# Side-chain substitutions in a minibinder against ribosome-binding factor A

The target is ribosome-binding factor A from Verrucomicrobiota, with the sequence: MGQRTQRVNELVKREISNYLHIRYRSECVRWTITSVDVSPDLRNGTVAYSVLGDETHFREAAAFFRKKVGEIRKEVGRHVVLKYSPKLRFVRDEGIERGNRVIEILEGLPETTEKDSDEFSDPNSELFQDNAP

The starting design is a helical minibinder of 78 residues: SFRIRRAIRKLRKLLRKLRAKARAGEPFTLAEVKELFSLLNEALRILDAGEGSPQDRDELIDMVHEGNQYIVIIESAQ

The binder faces the target with its second and third helices. One part of the site includes target His21, Arg25, Val29 and Arg30, along with Thr32 on a strand and Leu52 in a loop. Another runs from target Arg98 to Leu106. All structures and binding outcomes here are computed predictions, not measured results. Each round makes one substitution in the template, the best design so far, and is judged against it.

1. Ile61Asp, in binder helix 3, is strongly disfavored by the calculation. The isoleucine rests against target Arg25 and Val29, whereas the aspartate variant cannot be placed on the target with confidence. Although an acid might seem a natural partner for arginine, this position probably needs to cover the nonpolar stem of Arg25 and the neighboring valine. The template keeps Ile61.

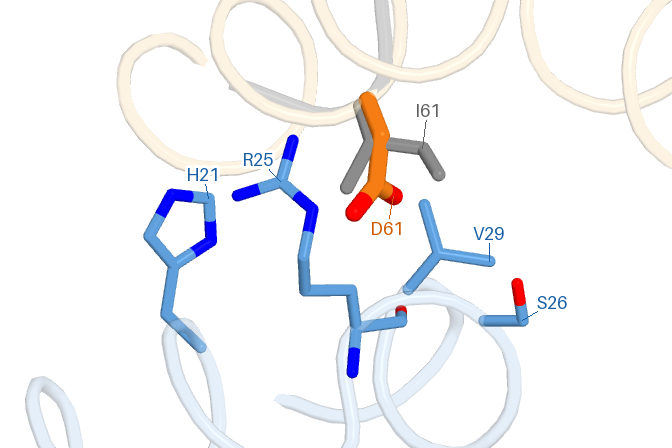
Ile61Asp is shown with target His21, Arg25, Ser26 and Val29, with the old side chain gray, the new one orange and the target residues blue. In every panel, a dashed line is a polar contact in that particular model; the text follows the consensus of the predictions, so the two can differ.

2. Ser76Lys, near the end of helix 3, is predicted to strengthen binding. The serine has no lasting contact, but the longer lysine donates a hydrogen bond to the backbone of target Thr34. The binder shifts, and its Glu75 exchanges a salt bridge with target Arg98 for packing against Ile96. The gains apparently outweigh both that loss and the lysine's approach to another positive charge, target Lys13. This variant becomes the template.

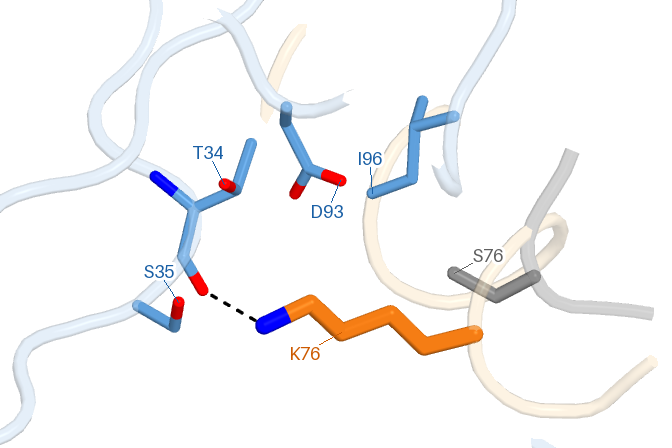
Ser76Lys is shown with target Thr34, Ser35, Asp93 and Ile96.

3. Leu30Arg, in helix 2, leaves predicted binding about the same. Leucine lies against target Leu106 and Phe120. Arginine keeps the Leu106 contact and replaces Phe120 with Glu107, forming a hydrogen bond to its backbone. The hydrocarbon stem of arginine can do some of a leucine's work, which may explain the even exchange. Leu30 stays.

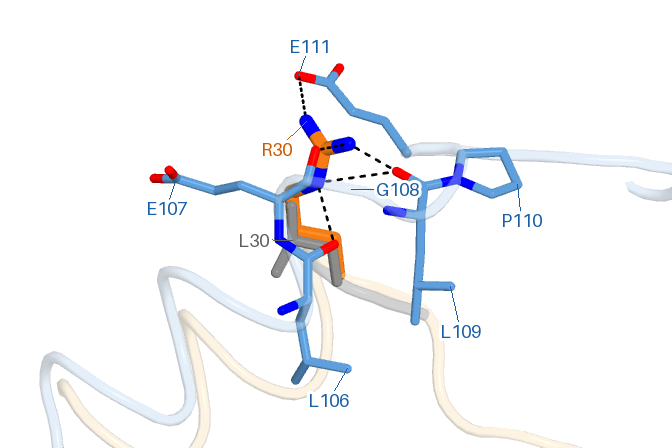
Leu30Arg appears beside the target stretch from Leu106 to Glu111.

4. Ile61Trp is expected to give a much weaker binder. The template packs Ile61 against target Arg25 and Val29, but no reliable bound arrangement emerges with tryptophan. Together with round 1, this suggests that the position is sensitive to shape as well as polarity: the indole ring is hydrophobic but probably too large. The substitution is dropped.

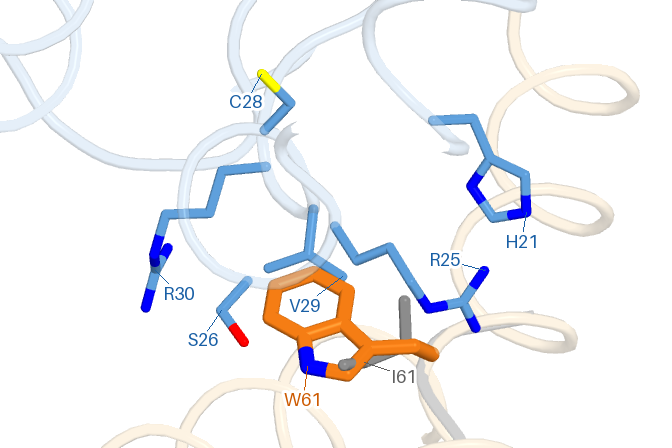
Ile61Trp is drawn with target His21, Arg25, Ser26, Cys28, Val29 and Arg30.

5. Val72Tyr, in helix 3, is predicted to weaken binding greatly. Valine touches both Thr32 and Thr34 on the target strand, while tyrosine retains only Thr34 as the binder moves. A compact, branched side chain seems to suit these two threonines, and a long aromatic one may keep the helix from settling against them. Val72 is retained.

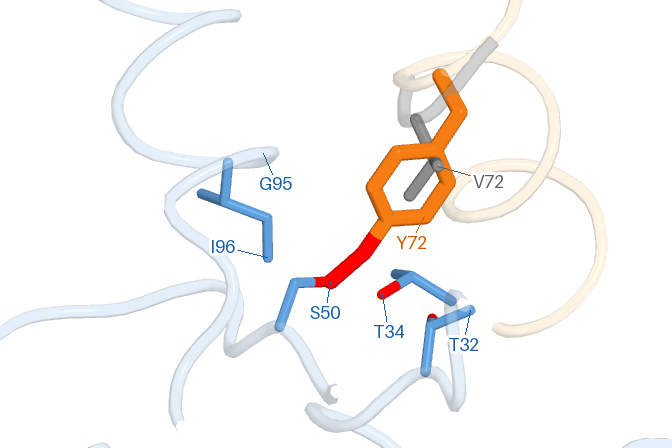
Val72Tyr is shown with target Thr32, Thr34, Ser50, Gly95 and Ile96.

6. Asp62Leu, also in helix 3, is heavily disfavored by the calculation. Aspartate forms a hydrogen bond with target His21 and a salt bridge with Arg25. Leucine can make neither and finds no steady partner, while binder Asp58 also loses its backbone hydrogen bond to Arg25. New contacts from binder His65 to target His21 and Val29 apparently cannot replace this polar network. The template is unchanged.

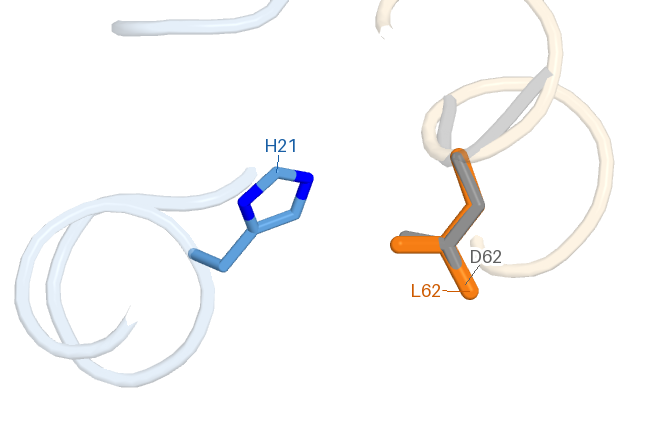
Asp62Leu appears beside target His21.

7. Tyr70Phe, which removes a hydroxyl group from helix 3, is predicted to weaken binding. Neither ring makes a persistent contact with the target, so direct interactions do not explain the result. The effect may be indirect: in the shifted complex, binder Ile61 loses its packing against target Arg25, although binder Gln78 gains contact with Ile105. Tyr70 remains.

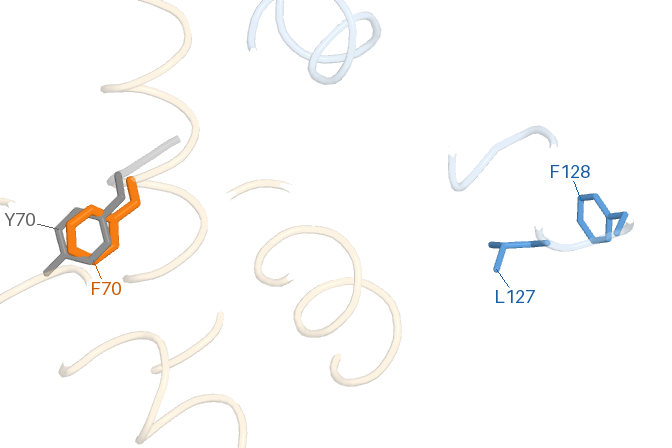
Tyr70Phe is drawn with target Leu127 and Phe128.

8. Val72Ser is expected to make a weaker binder. Serine gives up the valine's contacts with target Thr32 and Thr34, and binder Glu75 comes away from target Ile96. The penalty is smaller than for tyrosine, but both results point to a need for a close fit, with serine probably offering too little nonpolar surface. The template keeps its valine.

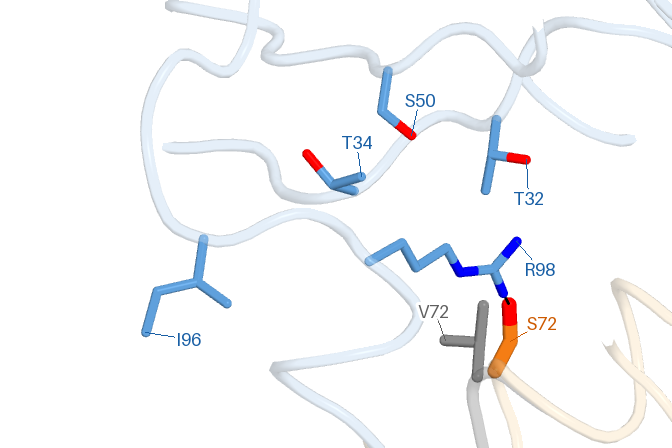
Val72Ser is shown with target Thr32, Thr34, Ser50, Ile96 and Arg98.

9. Ile71Leu, in helix 3, is favored by the calculation. Isoleucine only grazes target Arg98, and leucine makes similarly faint contact with Leu52, while binder Glu75 loses its packing against target Ile96. These contacts do not account for the gain. Leucine generally suits a helix better than isoleucine does, which is one possible contribution. Leu71 joins Lys76 in the template.

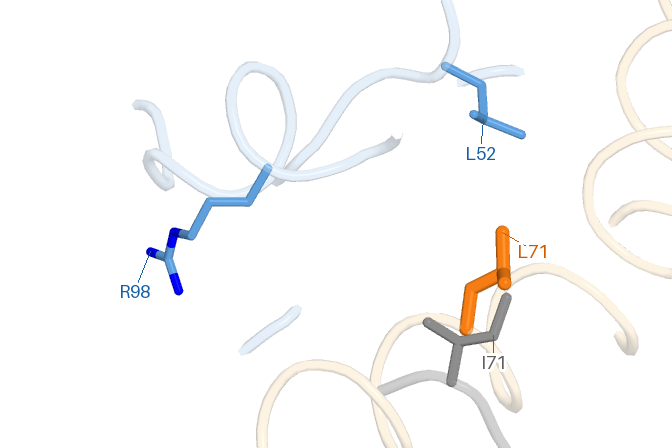
Ile71Leu appears with target Leu52 and Arg98.

10. Glu75Gln, near the end of helix 3, makes little difference to computed binding. In the current template, glutamate lies against target Gly95. The neutral amide keeps that contact, adds Ile96 and forms a hydrogen bond with Asp93. Elsewhere, binder His65 and Asn68 gain hydrogen bonds, but Asp62 loses its bond to target His21 and Val72 leaves target Thr32. Gains and losses appear to cancel, and Glu75 is kept.

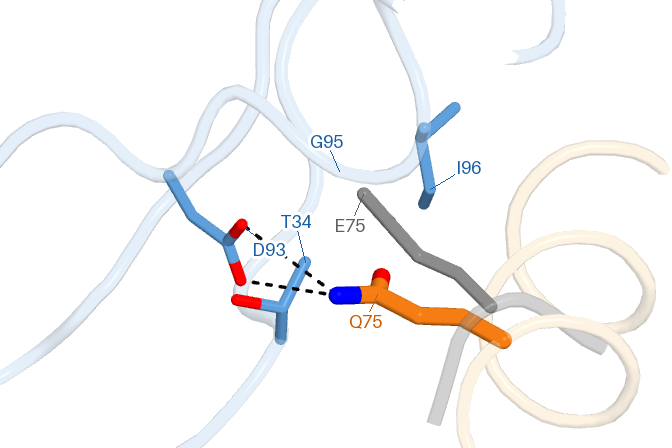
Glu75Gln is drawn with target Thr34, Asp93, Gly95 and Ile96.

11. Lys34Arg, in helix 2, is neither favored nor disfavored by the calculation. Lysine forms a salt bridge with target Glu107, whereas arginine settles against Ile103. Conserving a charge therefore need not conserve an interaction, although here the new packing seems to be worth about as much as the old ion pair. The template does not change.

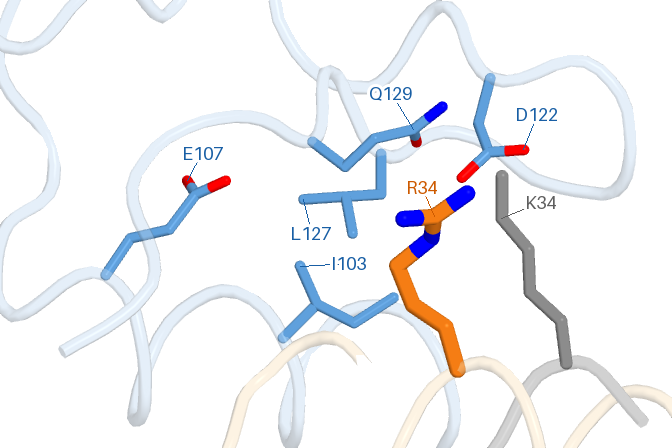
Lys34Arg is shown with target residues including Ile103 and Glu107.

12. Lys34Ile is expected to bind about as well as the template. Again the salt bridge to target Glu107 gives way to packing against Ile103, this time through a wholly nonpolar side chain. In this template the positive charge appears dispensable when another contact takes its place. With no clear advantage for isoleucine, Lys34 stays.

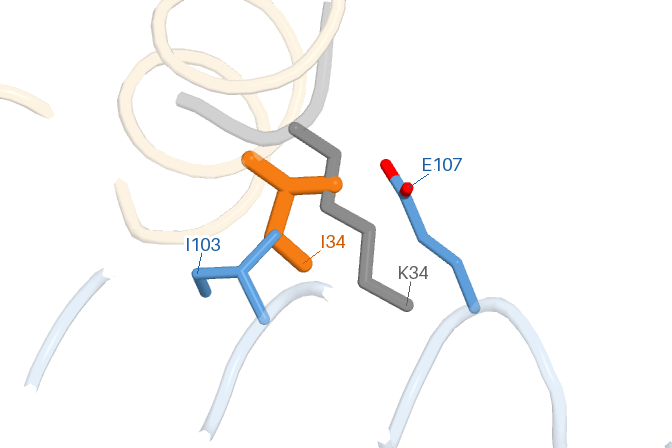
Lys34Ile appears beside target Ile103 and Glu107.

13. Ile61Trp, now made in the template carrying Leu71, is predicted to weaken binding severely. As in round 4, replacing the isoleucine that sits on target Arg25 and Val29 leaves no trustworthy model of the complex. The change farther along helix 3 has apparently made no room for a large ring here, and Ile61 is retained.

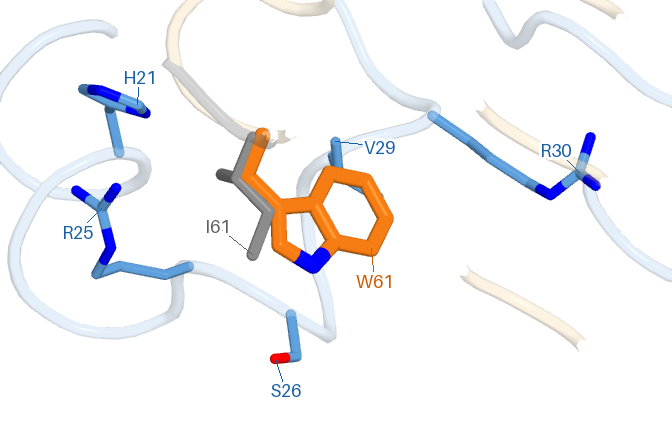
Ile61Trp is drawn with target His21, Arg25, Ser26, Val29 and Arg30.

14. Ile74Tyr, in helix 3, is predicted to strengthen binding greatly. Isoleucine merely brushes target Val102, but tyrosine packs against Ile103. As the binder repositions, its Phe37 gains contact with target Glu104, and its Glu75 forms a hydrogen bond to the backbone of target Asn100. The longer aromatic side chain plausibly spans a gap and helps seat both binder helices against this target helix. Tyr74 is carried forward.

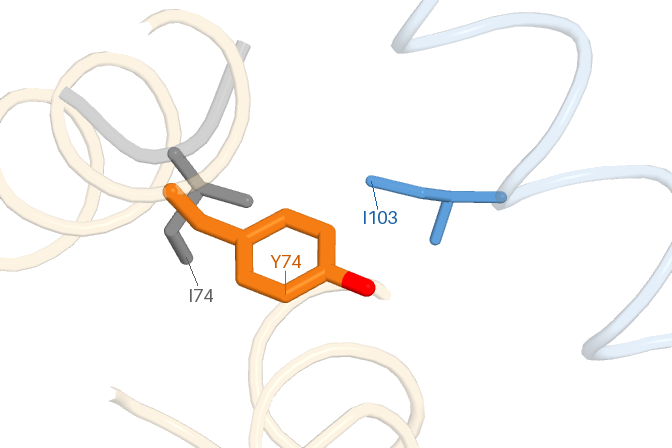
Ile74Tyr is shown beside target Ile103.

15. Leu44Gln, in helix 2, is disfavored by the calculation. Leucine nestles among target Val29, Arg30 and Leu52. Glutamine makes a hydrogen bond to the Val29 backbone but packs only against Arg30. Binder Leu40 also loses target Leu52, and Tyr74 loses Ile103, although other helix 2 residues gain contacts with Ile96 and Ile103. A hydrogen bond is probably poor compensation for uncovering a nonpolar patch. Leu44 remains.

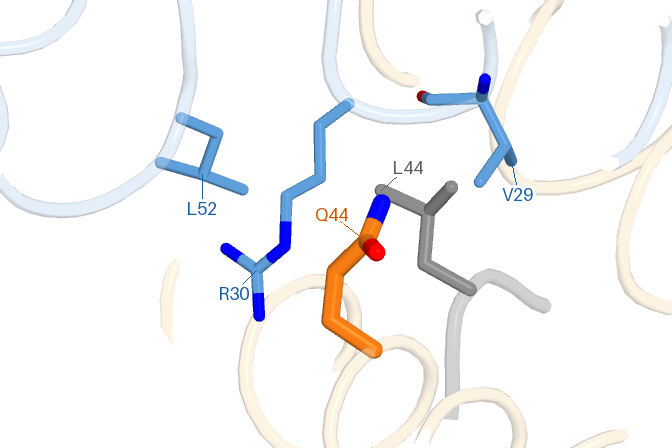
Leu44Gln appears with target Val29, Arg30 and Leu52.

16. Asn68Val, in helix 3, is expected to yield a weaker binder. Both side chains touch target Thr32, but only asparagine can form the hydrogen bond to the backbone of Val29. In the accompanying shift, some contacts form while others break, including those of binder Val72 with target Thr32 and Tyr74 with Ile103. The amide may help hold the helix in register, and the template keeps it.

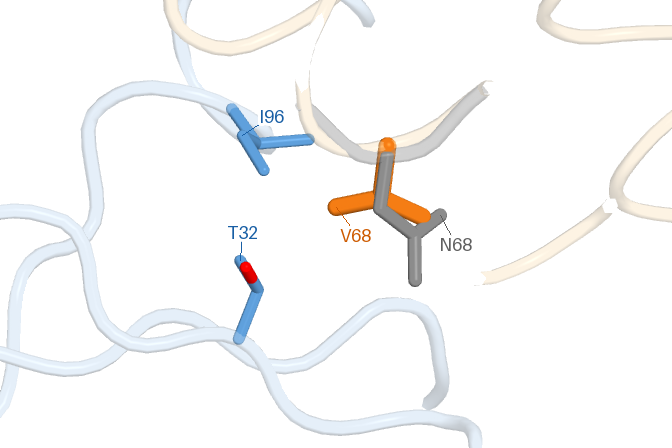
Asn68Val is drawn with target Thr32 and Ile96.

17. Lys34His is strongly disfavored by the calculation. In the template containing Tyr74, the lysine lies along target Glu107. Histidine contacts Leu106 instead, and binder Glu75 loses its hydrogen bond to target Asn100, though Phe37 gains Leu52. Unlike arginine and isoleucine, histidine does not pick up target Ile103 in exchange for Glu107. That may explain the difference, but those substitutions were made in an earlier template, so the comparison is imperfect. Lys34 is kept.

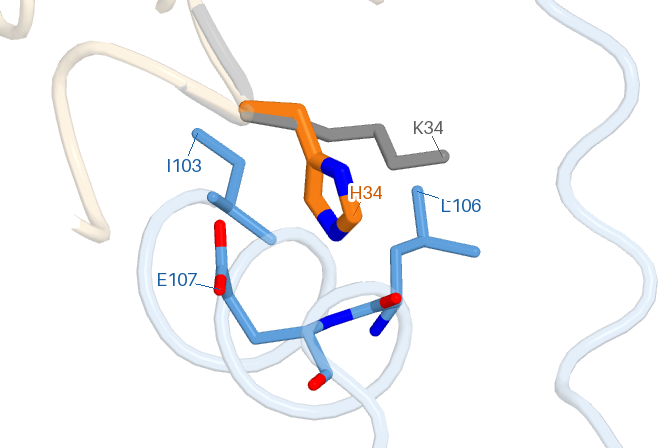
Lys34His is shown with target Ile103, Leu106 and Glu107.

18. Lys34Gly is predicted to weaken binding sharply. Packing against target Glu107 disappears, leaving only a glancing contact with Leu106. Binder Phe37 trades target Glu104 for Leu52, while Asn68 and Tyr74 lose their packing against target Thr32 and Ile103, respectively. Having no side chain, glycine offers little replacement surface, and it may also destabilize helix 2. The substitution is not adopted.

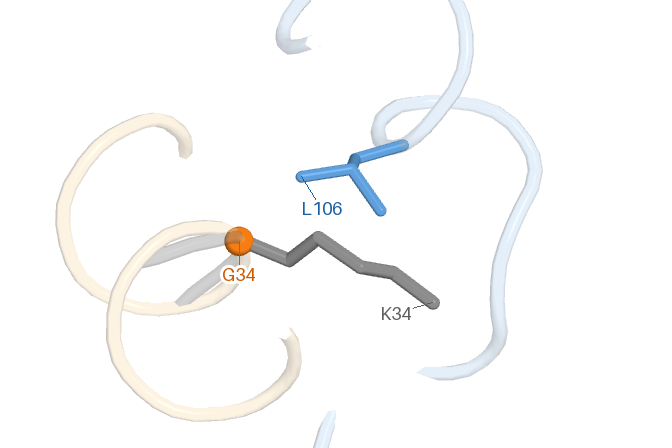
Lys34Gly appears beside target Leu106.

The best design of the series is the template from round 14, which combines Ser76Lys, Ile71Leu and Ile74Tyr. It is expected to be a much stronger binder than the starting design, and its interface is modelled with confidence.

Its sequence is: SFRIRRAIRKLRKLLRKLRAKARAGEPFTLAEVKELFSLLNEALRILDAGEGSPQDRDELIDMVHEGNQYLVIYEKAQ

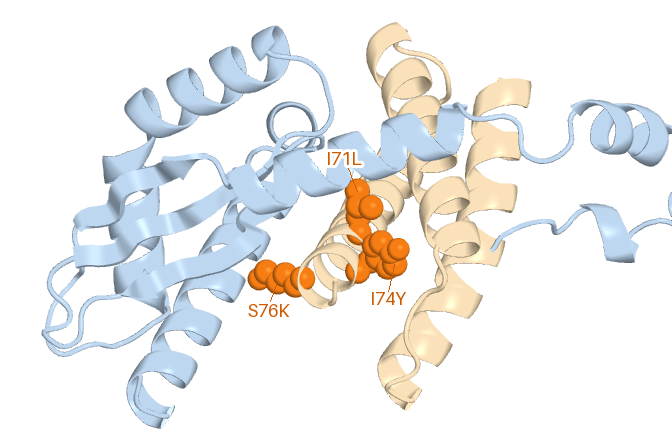
The whole final complex is shown with the target pale blue, the binder pale orange and the side chains introduced by Ile71Leu, Ile74Tyr and Ser76Lys as orange spheres.

Against this target, the predictions favor closely fitted aliphatic side chains at three binder positions: Ile61 on target Arg25 and Val29, Leu44 on Val29, Arg30 and Leu52, and Val72 on Thr32, Thr34 and Ile96. They favor polar side chains where specific partners are available, with binder Asp62 engaging target His21 and Arg25, and Asn68 and Lys76 reaching the target backbone at Val29 and Thr34. Facing the target helix that carries Ile103 and Glu107, they prefer tyrosine to isoleucine at binder position 74, and appear to want a side chain at 34 that contacts one of those two target residues. Leucine at 71 and tyrosine at 70 are also preferred despite little or no direct contact, while arginine at 30 and glutamine at 75 are tolerated.

The calculations argue against an acid or a bulky ring at binder position 61, a much larger or a small polar residue at 72, glutamine at 44, nonpolar replacements at 62 and 68, and histidine or glycine at 34. Because most substitutions also move the modelled binder, each new contact has to be weighed against what is lost elsewhere on the interface.